Designing a minibinder against a MafI family immunity protein

The binder covers a mostly helical face of a bacterial MafI family immunity protein, a surface rich in aspartate and glutamate. No experiments were done, so all structures and binding effects here are computed predictions.

Target sequence: MFKFIRRLFYYVQADKNLKEATALVAESLIQAGYPERVQDVYDNIEHNESGLALENLCENLYDFSCPVPQKAYDLLERSGLAMDVDKDYWERLKPLIVK

Starting binder sequence: RLQDLVDNPDFERLFREKLDELRRQGASRAAMRAQLAELLERLGITDKRSEEYRALRSGFQDYYNYLRRGGRDPEAFAREFIRQLRERARRREQ

The two are predicted to dock like this:
């Protein structure tokens, strides 16, 4: 598979993983009082701004101290690696991981 | 330190000014980056790993999204962001 084609495939999977992670943390954001931040992720992905969506979601989860299911963390990591986002965005969420 | 940002007497005025300029220019990705860069320069914030930098970057991203959703009240947005930021700064100092 050519590098360009493989890279494009990883971005499609990154969007899928980010959407799934967002769904898993949606209730945490709603309980924190920020339900609009869930829709913002989906809107940014729809407008081809998935890197922004990942960074913004991670920053919000961190700033609001939202519980993060292990599966959501793993999906954020996969998505961030695929999009070459600074690993600190999701890695600083580790203390917030719940089983 | 977030507390240093919220205690800066120019912060709220400059932040509101840049949000209003972004709204007037039309909410584009390029305009957002330019206004954020100017705000960071005027506040003297250069460390991309600092809490100040990340809070302002996230705030501008949130405002950009707000405008794209049809948001029409930049003052209400600014008040809520600043209130939230002050609360976060207080938690960090305790």
């Amino acid at each position: 598979m050519f590098k360009f084609i493989r890279r494009l495939f990883y971005y499609v999977q990154a969007d899928k993983n980010l959407k799934e992670a967002t769904a898993l943390v949606a209730e945490s954001l709603i309980q924190a009082g920020y339900p609009e931040r869930v829709q913002d992720v989906y809107d940014n992905i729809e407008h081809n701004e998935s890197g922004l969506a990942l960074e913004n979601l991670c920053e919000n989860l961190y700033d609001f101290s939202c519980p993060v299911p292990q599966k959501a963390y793993d999906l954020l990591e996969r998505s961030g690696l695929a999009m070459d986002v600074d690993k600190d965005y999701w890695e600083r969420l580790k203390p917030l991981i719940v089983k | 330190r977030l507390q240093d940002l919220v205690d800066n007497p120019d912060f709220e005025r400059l932040f509101r000014e840049k949000l209003d300029e972004l709204r007037r220019q039309g909410a584009s990705r390029a305009a957002m980056r330019a206004q954020l860069a100017e705000l960071l320069e005027r506040l003297g914030i250069t460390d991309k790993r600092s809490e100040e930098y990340r809070a302002l970057r996230s705030g501008f991203q949130d405002y950009y999204n707000y405008l794209r959703r049809g948001g029409r009240d930049p003052e209400a947005f600014a008040r809520e962001f600043i209130r939230q930021l002050r609360e976060r700064a207080r938690r960090r100092e305790q």

The 94-residue binder meets this face mainly through its fourth helix, with further contacts from its fifth. Each candidate carries one substitution in the binder and is compared with the reference, the best design up to that point.

Arg68Thr replaces a fourth-helix arginine that hydrogen-bonds to target Asn44 and His47, rests against His47 and forms a salt bridge with Glu49. For this variant, we'd expect weaker binding than the reference's. No reliable bound arrangement emerges. Threonine is short and uncharged, and probably cannot reach the same partners.

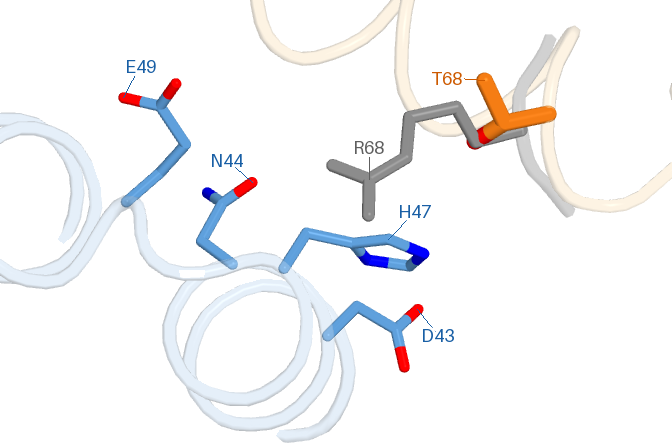
Arg68Thr beside target Asn44, His47 and Glu49, with the old side chain gray, the new one orange and target residues blue. Only one of the repeated predictions is pictured each time, with dashes for its possible hydrogen bonds; the text goes by what most predictions agree on, which may be fewer bonds.

Arg69Gln changes the next residue, which lies against target Glu36 and Asp40 and pairs its charge with Asp40. With glutamine in place, the binder is predicted to underperform the reference. Its placement on the target becomes uncertain. Glutamine can still hydrogen-bond, which suggests that these acids call for arginine's charge or reach.

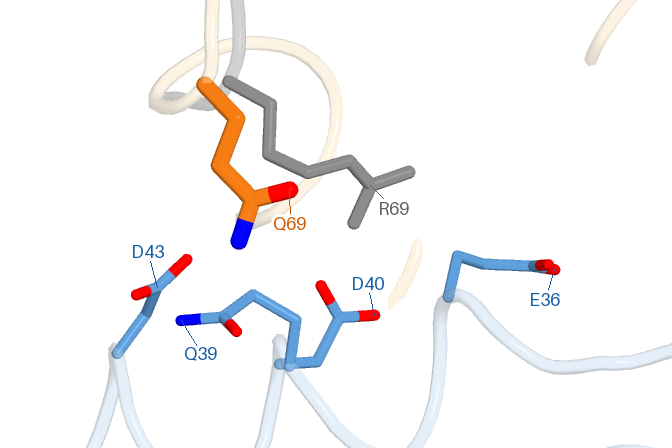
Arg69Gln, overlaid on the reference pose, near target Glu36 and Asp40.

Arg29Tyr alters a third-helix residue that only grazes target Glu49 and Leu52. Relative to the reference, it makes the modelled interaction weaker. The complex cannot be placed with confidence. Such light contacts explain little, though a flexible cation may suit the surroundings of Glu49 better than a bulky ring.

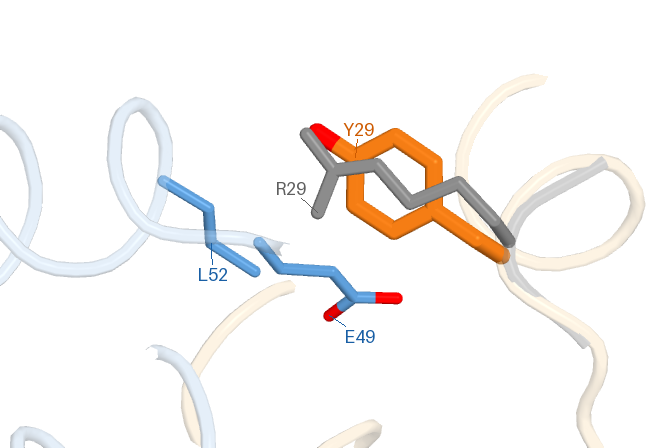
Arg29Tyr, overlaid on the reference pose, near target Glu49 and Leu52.

Arg79Glu reverses a charge in the fifth helix, at a position with no lasting target contact. In terms of predicted binding, it leaves the binder on par with the reference. The glutamate also stays clear of the target. Contacts shift elsewhere, with binder Arg29 gaining a hydrogen bond to target Asn44 and binder Arg68 losing its salt bridge, but the changes seem to balance. The starting design remains the reference.

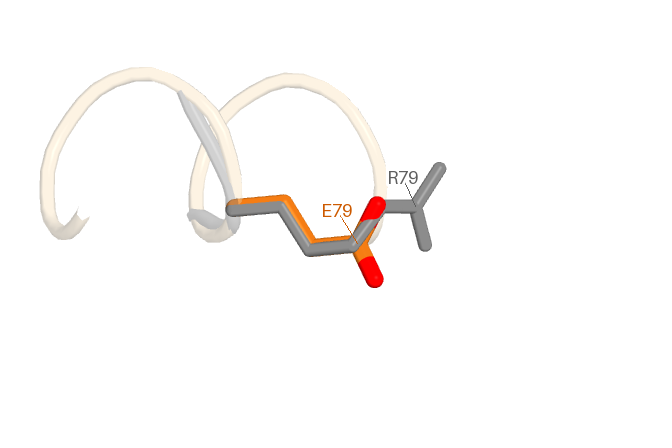
Arg79Glu, with the old binder overlaid on the new pose and no target residue close enough to draw.

Tyr64Ala removes a fourth-helix ring that leans on target Glu49 and hydrogen-bonds to it. The computed effect on binding is negative. No convincing complex is found, plausibly because alanine supplies neither the ring's broad surface nor its hydroxyl.

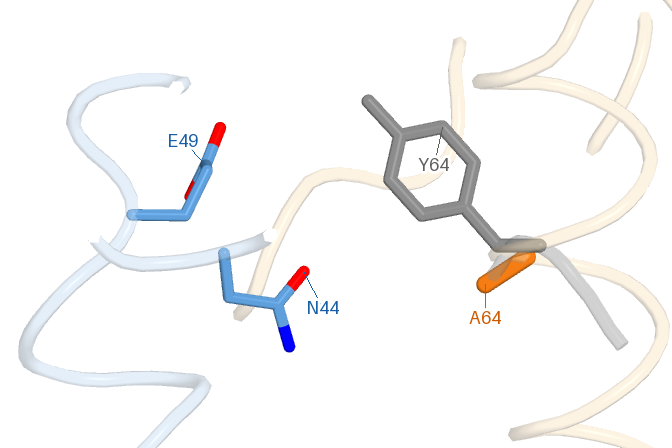
Tyr64Ala beside target Asn44 and Glu49.

Gln61Phe changes a residue in the middle of the fourth helix that sits against target Leu52. The predicted effect is that binding gets stronger. Phenylalanine keeps the Leu52 contact and extends to target Asn44 and Asn56. Binder Arg92 also gains a hydrogen bond to target Tyr62, while binder Arg68 loses its salt bridge in this model. The ring probably fills the space over the hydrophobic leucine better than a polar amide does. This candidate becomes the reference.

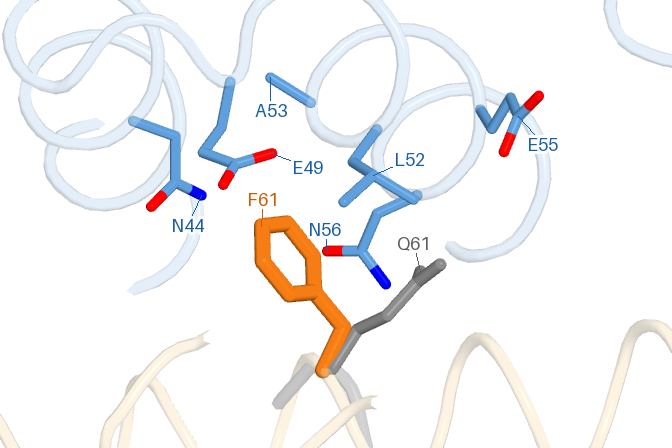
Gln61Phe among target Asn44, Leu52 and Asn56.

Asp62Asn neutralizes the neighboring binder residue, which touches target Arg37, forms a salt bridge with it and hydrogen-bonds to target Asn56. We'd expect this variant to bind more strongly than the reference. Asparagine gives up the salt bridge but keeps both the packing and the hydrogen bond. On such an acidic face, shedding a negative charge may be worth more than one ion pair. The new reference carries both Gln61Phe and Asp62Asn.

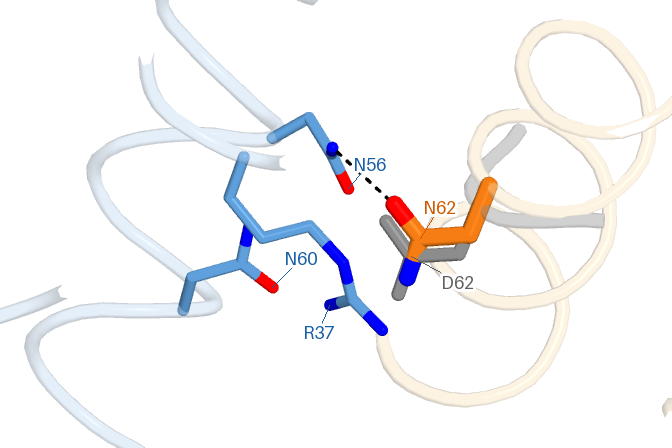
Asp62Asn beside target Arg37 and Asn56.

Arg54Pro falls early in the fourth helix. In the reference, this arginine forms salt bridges with target Asp86 and Asp88 and packs against Asp88 and Tyr89, despite the like charge of target Arg92 nearby. With proline in place, the binder appears in the model to fall far short of the reference. No dependable pose results. Losing the charge pairs is a likely cause, and proline may also distort the helix.

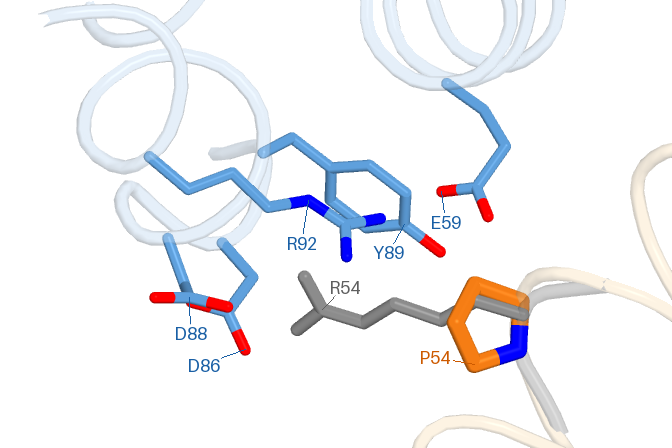
Arg54Pro, overlaid on the reference pose, near target Asp86, Asp88, Tyr89 and Arg92.

Arg88Lys exchanges one cation for another in the fifth helix, where the arginine lies against target Asp63 in a salt bridge. Relative to the reference, the predicted interaction is neither stronger nor weaker. Lysine makes the same contacts, and binder Arg49 gains a salt bridge to target Asp88. Either long, positive side chain seems to serve, and the reference keeps its arginine.

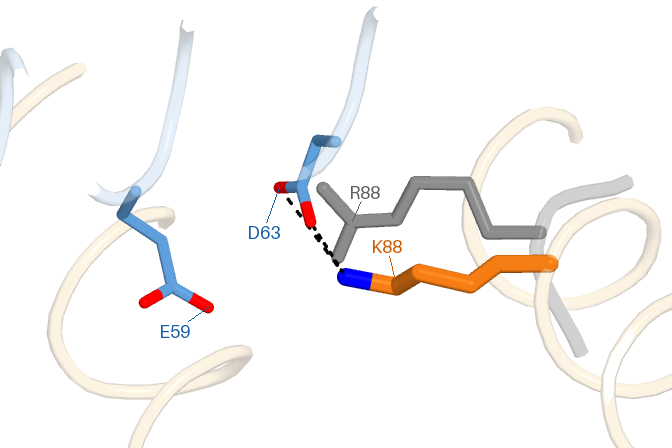
Arg88Lys beside target Glu59 and Asp63.

Asn62Thr replaces the binder asparagine that rests on target Arg37 and hydrogen-bonds to Asn56. In terms of modelled binding, it makes the binder inferior to the reference. Threonine only brushes Arg37 and loses the hydrogen bond, while binder Phe61 slips away from target Asn44 and Asn56. New contacts elsewhere evidently do not compensate. A shorter, branched side chain probably cannot place its polar group where asparagine and aspartate do.

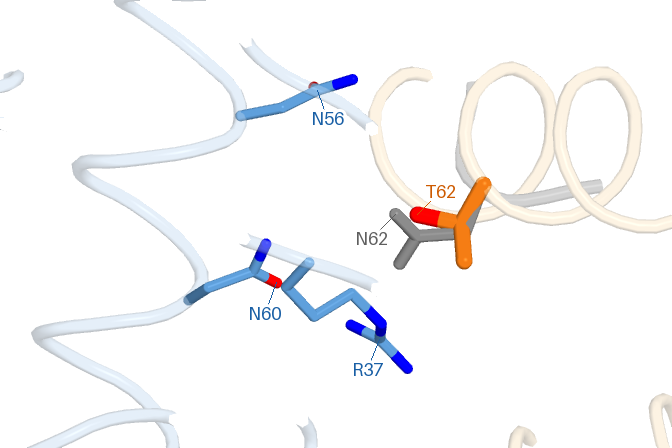
Asn62Thr beside target Arg37 and Asn56.

Asn62Arg puts a long cation in place of that same asparagine, between target Arg37 and Asn56. The predicted effect on binding is strongly negative. The new arginine sits close to the like charge of Arg37 and makes no hydrogen bond to Asn56, and binder Arg54 loses its hold on target Asp88. Repulsion and crowding are the likely causes: even an acidic face has spots that resist positive charge.

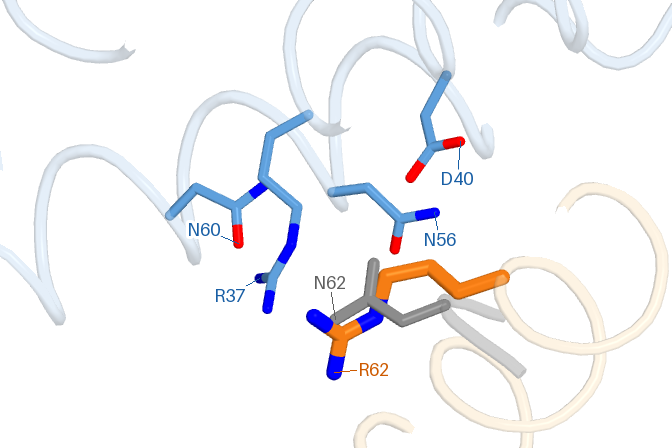
Asn62Arg among target Arg37, Asp40 and Asn56.

Arg54Glu reverses the charge of the binder residue that bridges target Asp86 and Asp88 and touches Tyr89. The expected effect is that binding gets much weaker. The binder has no well-defined position on the target. Glutamate might complement target Arg92, but it would also face the aspartates. Since it suits a helix well, the result suggests that losing the cation matters here, quite apart from any backbone strain from proline.

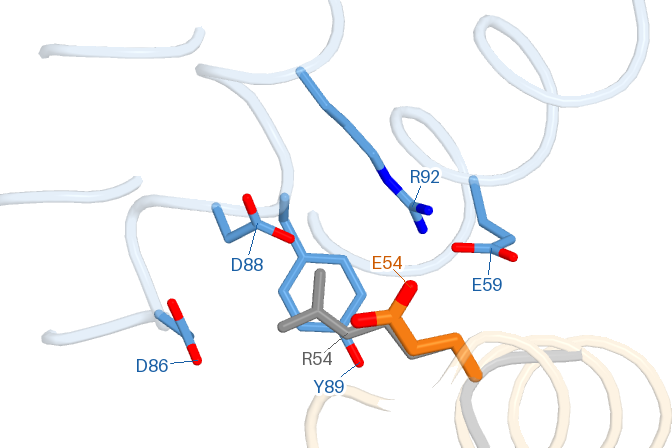
Arg54Glu, overlaid on the reference pose, near target Asp86, Asp88 and Arg92.

Arg49His changes a binder loop residue that forms a salt bridge with target Asp86. For this variant, we'd expect binding on par with the reference's. Histidine makes only glancing contact with Asp86, and binder Arg54 picks up a contact with target Glu59. The loop's salt bridge seems dispensable, perhaps because Arg54 already engages Asp86. The substitution is not carried forward.

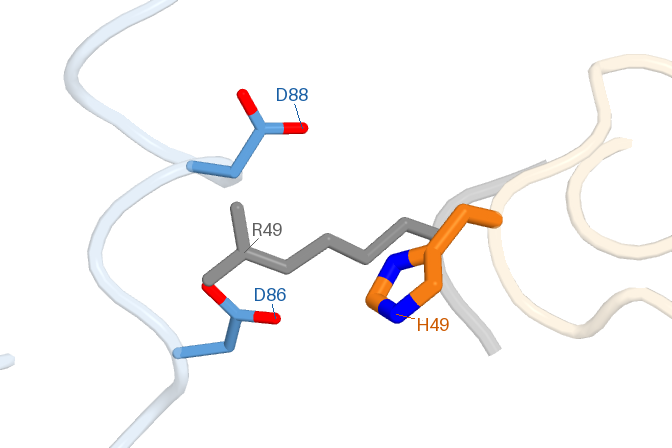
Arg49His near target Asp86 and Asp88.

Ala27Gly removes a methyl group from a binder loop that has no persistent target contact at this position. With glycine in place, the binder is predicted to outbind the reference by a wide margin. Glycine does not engage the target either, so the contacts do not explain the gain. One possibility is that its backbone freedom eases the turn into the third helix, which carries Arg29. This candidate becomes the reference.

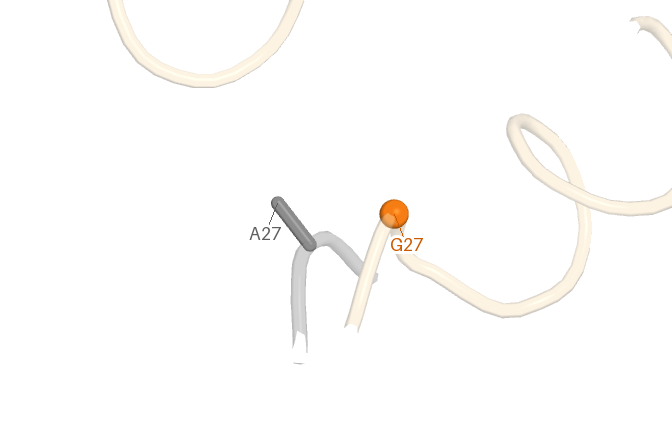
Ala27Gly, with no target residue close enough to draw.

Arg68His replaces an arginine that, in the current reference, lies against target His47 and forms a salt bridge with Glu49. Relative to the reference, it makes the computed interaction much weaker. Histidine holds no steady contact, binder Tyr64 lets go of target Glu49, and binder Phe61 loses target Asn44. Binder Arg29 and Arg33 pick up His47 and Glu49 respectively, without making up the loss. As with threonine, a shorter, largely neutral side chain probably cannot anchor this end of the helix.

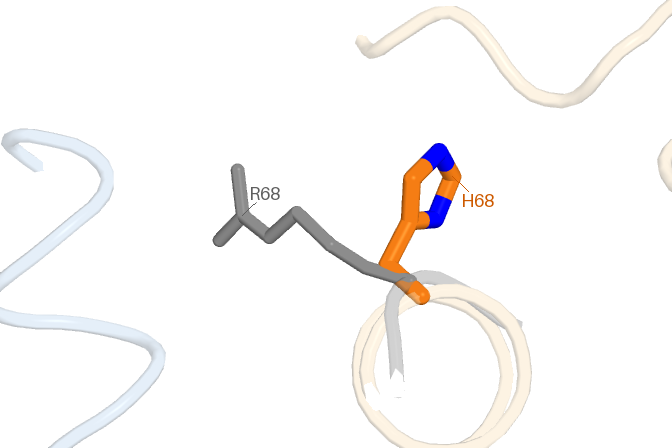
Arg68His, with the old binder overlaid on the new pose and no target residue close enough to draw.

Arg29Pro alters the third-helix arginine, which now presses against target Glu49 and Leu52 and forms a salt bridge with Glu49. In terms of predicted binding, it leaves the binder far inferior to the reference. Proline hardly reaches Glu49, and binder Tyr64 no longer packs against that residue. Together with the tyrosine result, this points to a preference for a long cation, although proline may also disturb the backbone.

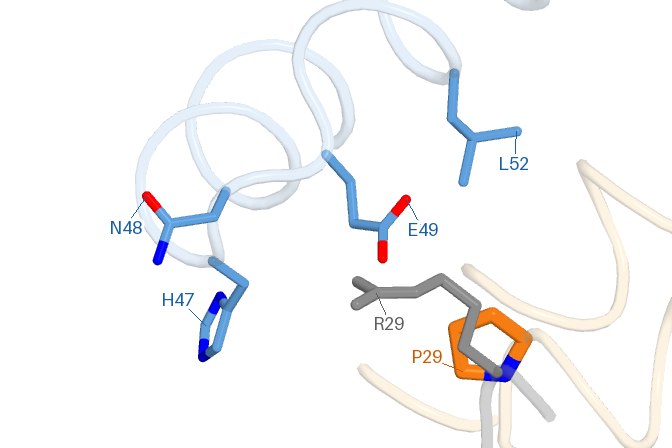
Arg29Pro near target His47, Glu49 and Leu52.

The best design overall combines Ala27Gly, Gln61Phe and Asp62Asn. It is predicted to bind far better than the starting design, and its interface is modelled with confidence.

Final binder sequence: RLQDLVDNPDFERLFREKLDELRRQGGSRAAMRAQLAELLERLGITDKRSEEYRALRSGFFNYYNYLRRGGRDPEAFAREFIRQLRERARRREQ

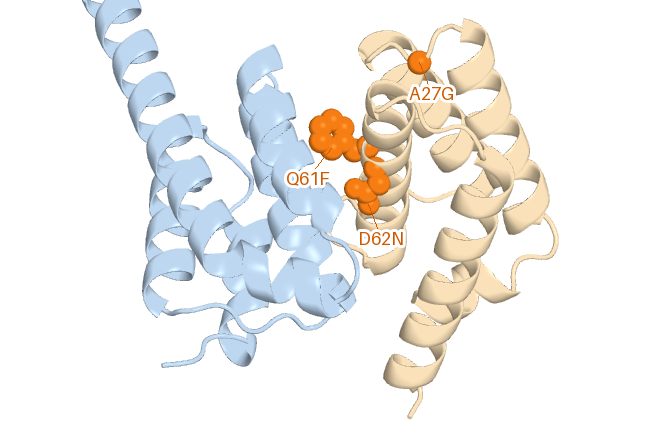
The final complex, with the target pale blue, the binder pale orange and side chains that differ from the start as orange spheres.

The predictions favor a binder that meets this target's acids with long, positive side chains: Arg54 at target Asp86 and Asp88, Arg69 at target Asp40, and Arg29 and Arg68 at target Glu49, where binder Tyr64 adds a ring and a hydrogen bond. Between these anchors, they favor phenylalanine at binder position 61, over target Leu52, and a neutral asparagine at 62, touching target Arg37 and bonding to Asn56. Glycine is preferred to alanine at binder position 27, for uncertain reasons. The binder tolerates lysine at 88, histidine at 49 and glutamate at 79. The predictions argue against shortening or neutralizing the anchoring arginines, putting proline at 29 or 54, removing the Tyr64 ring, or using threonine at 62. They also disfavor placing an acid opposite target Asp86 and Asp88, or an arginine against target Arg37.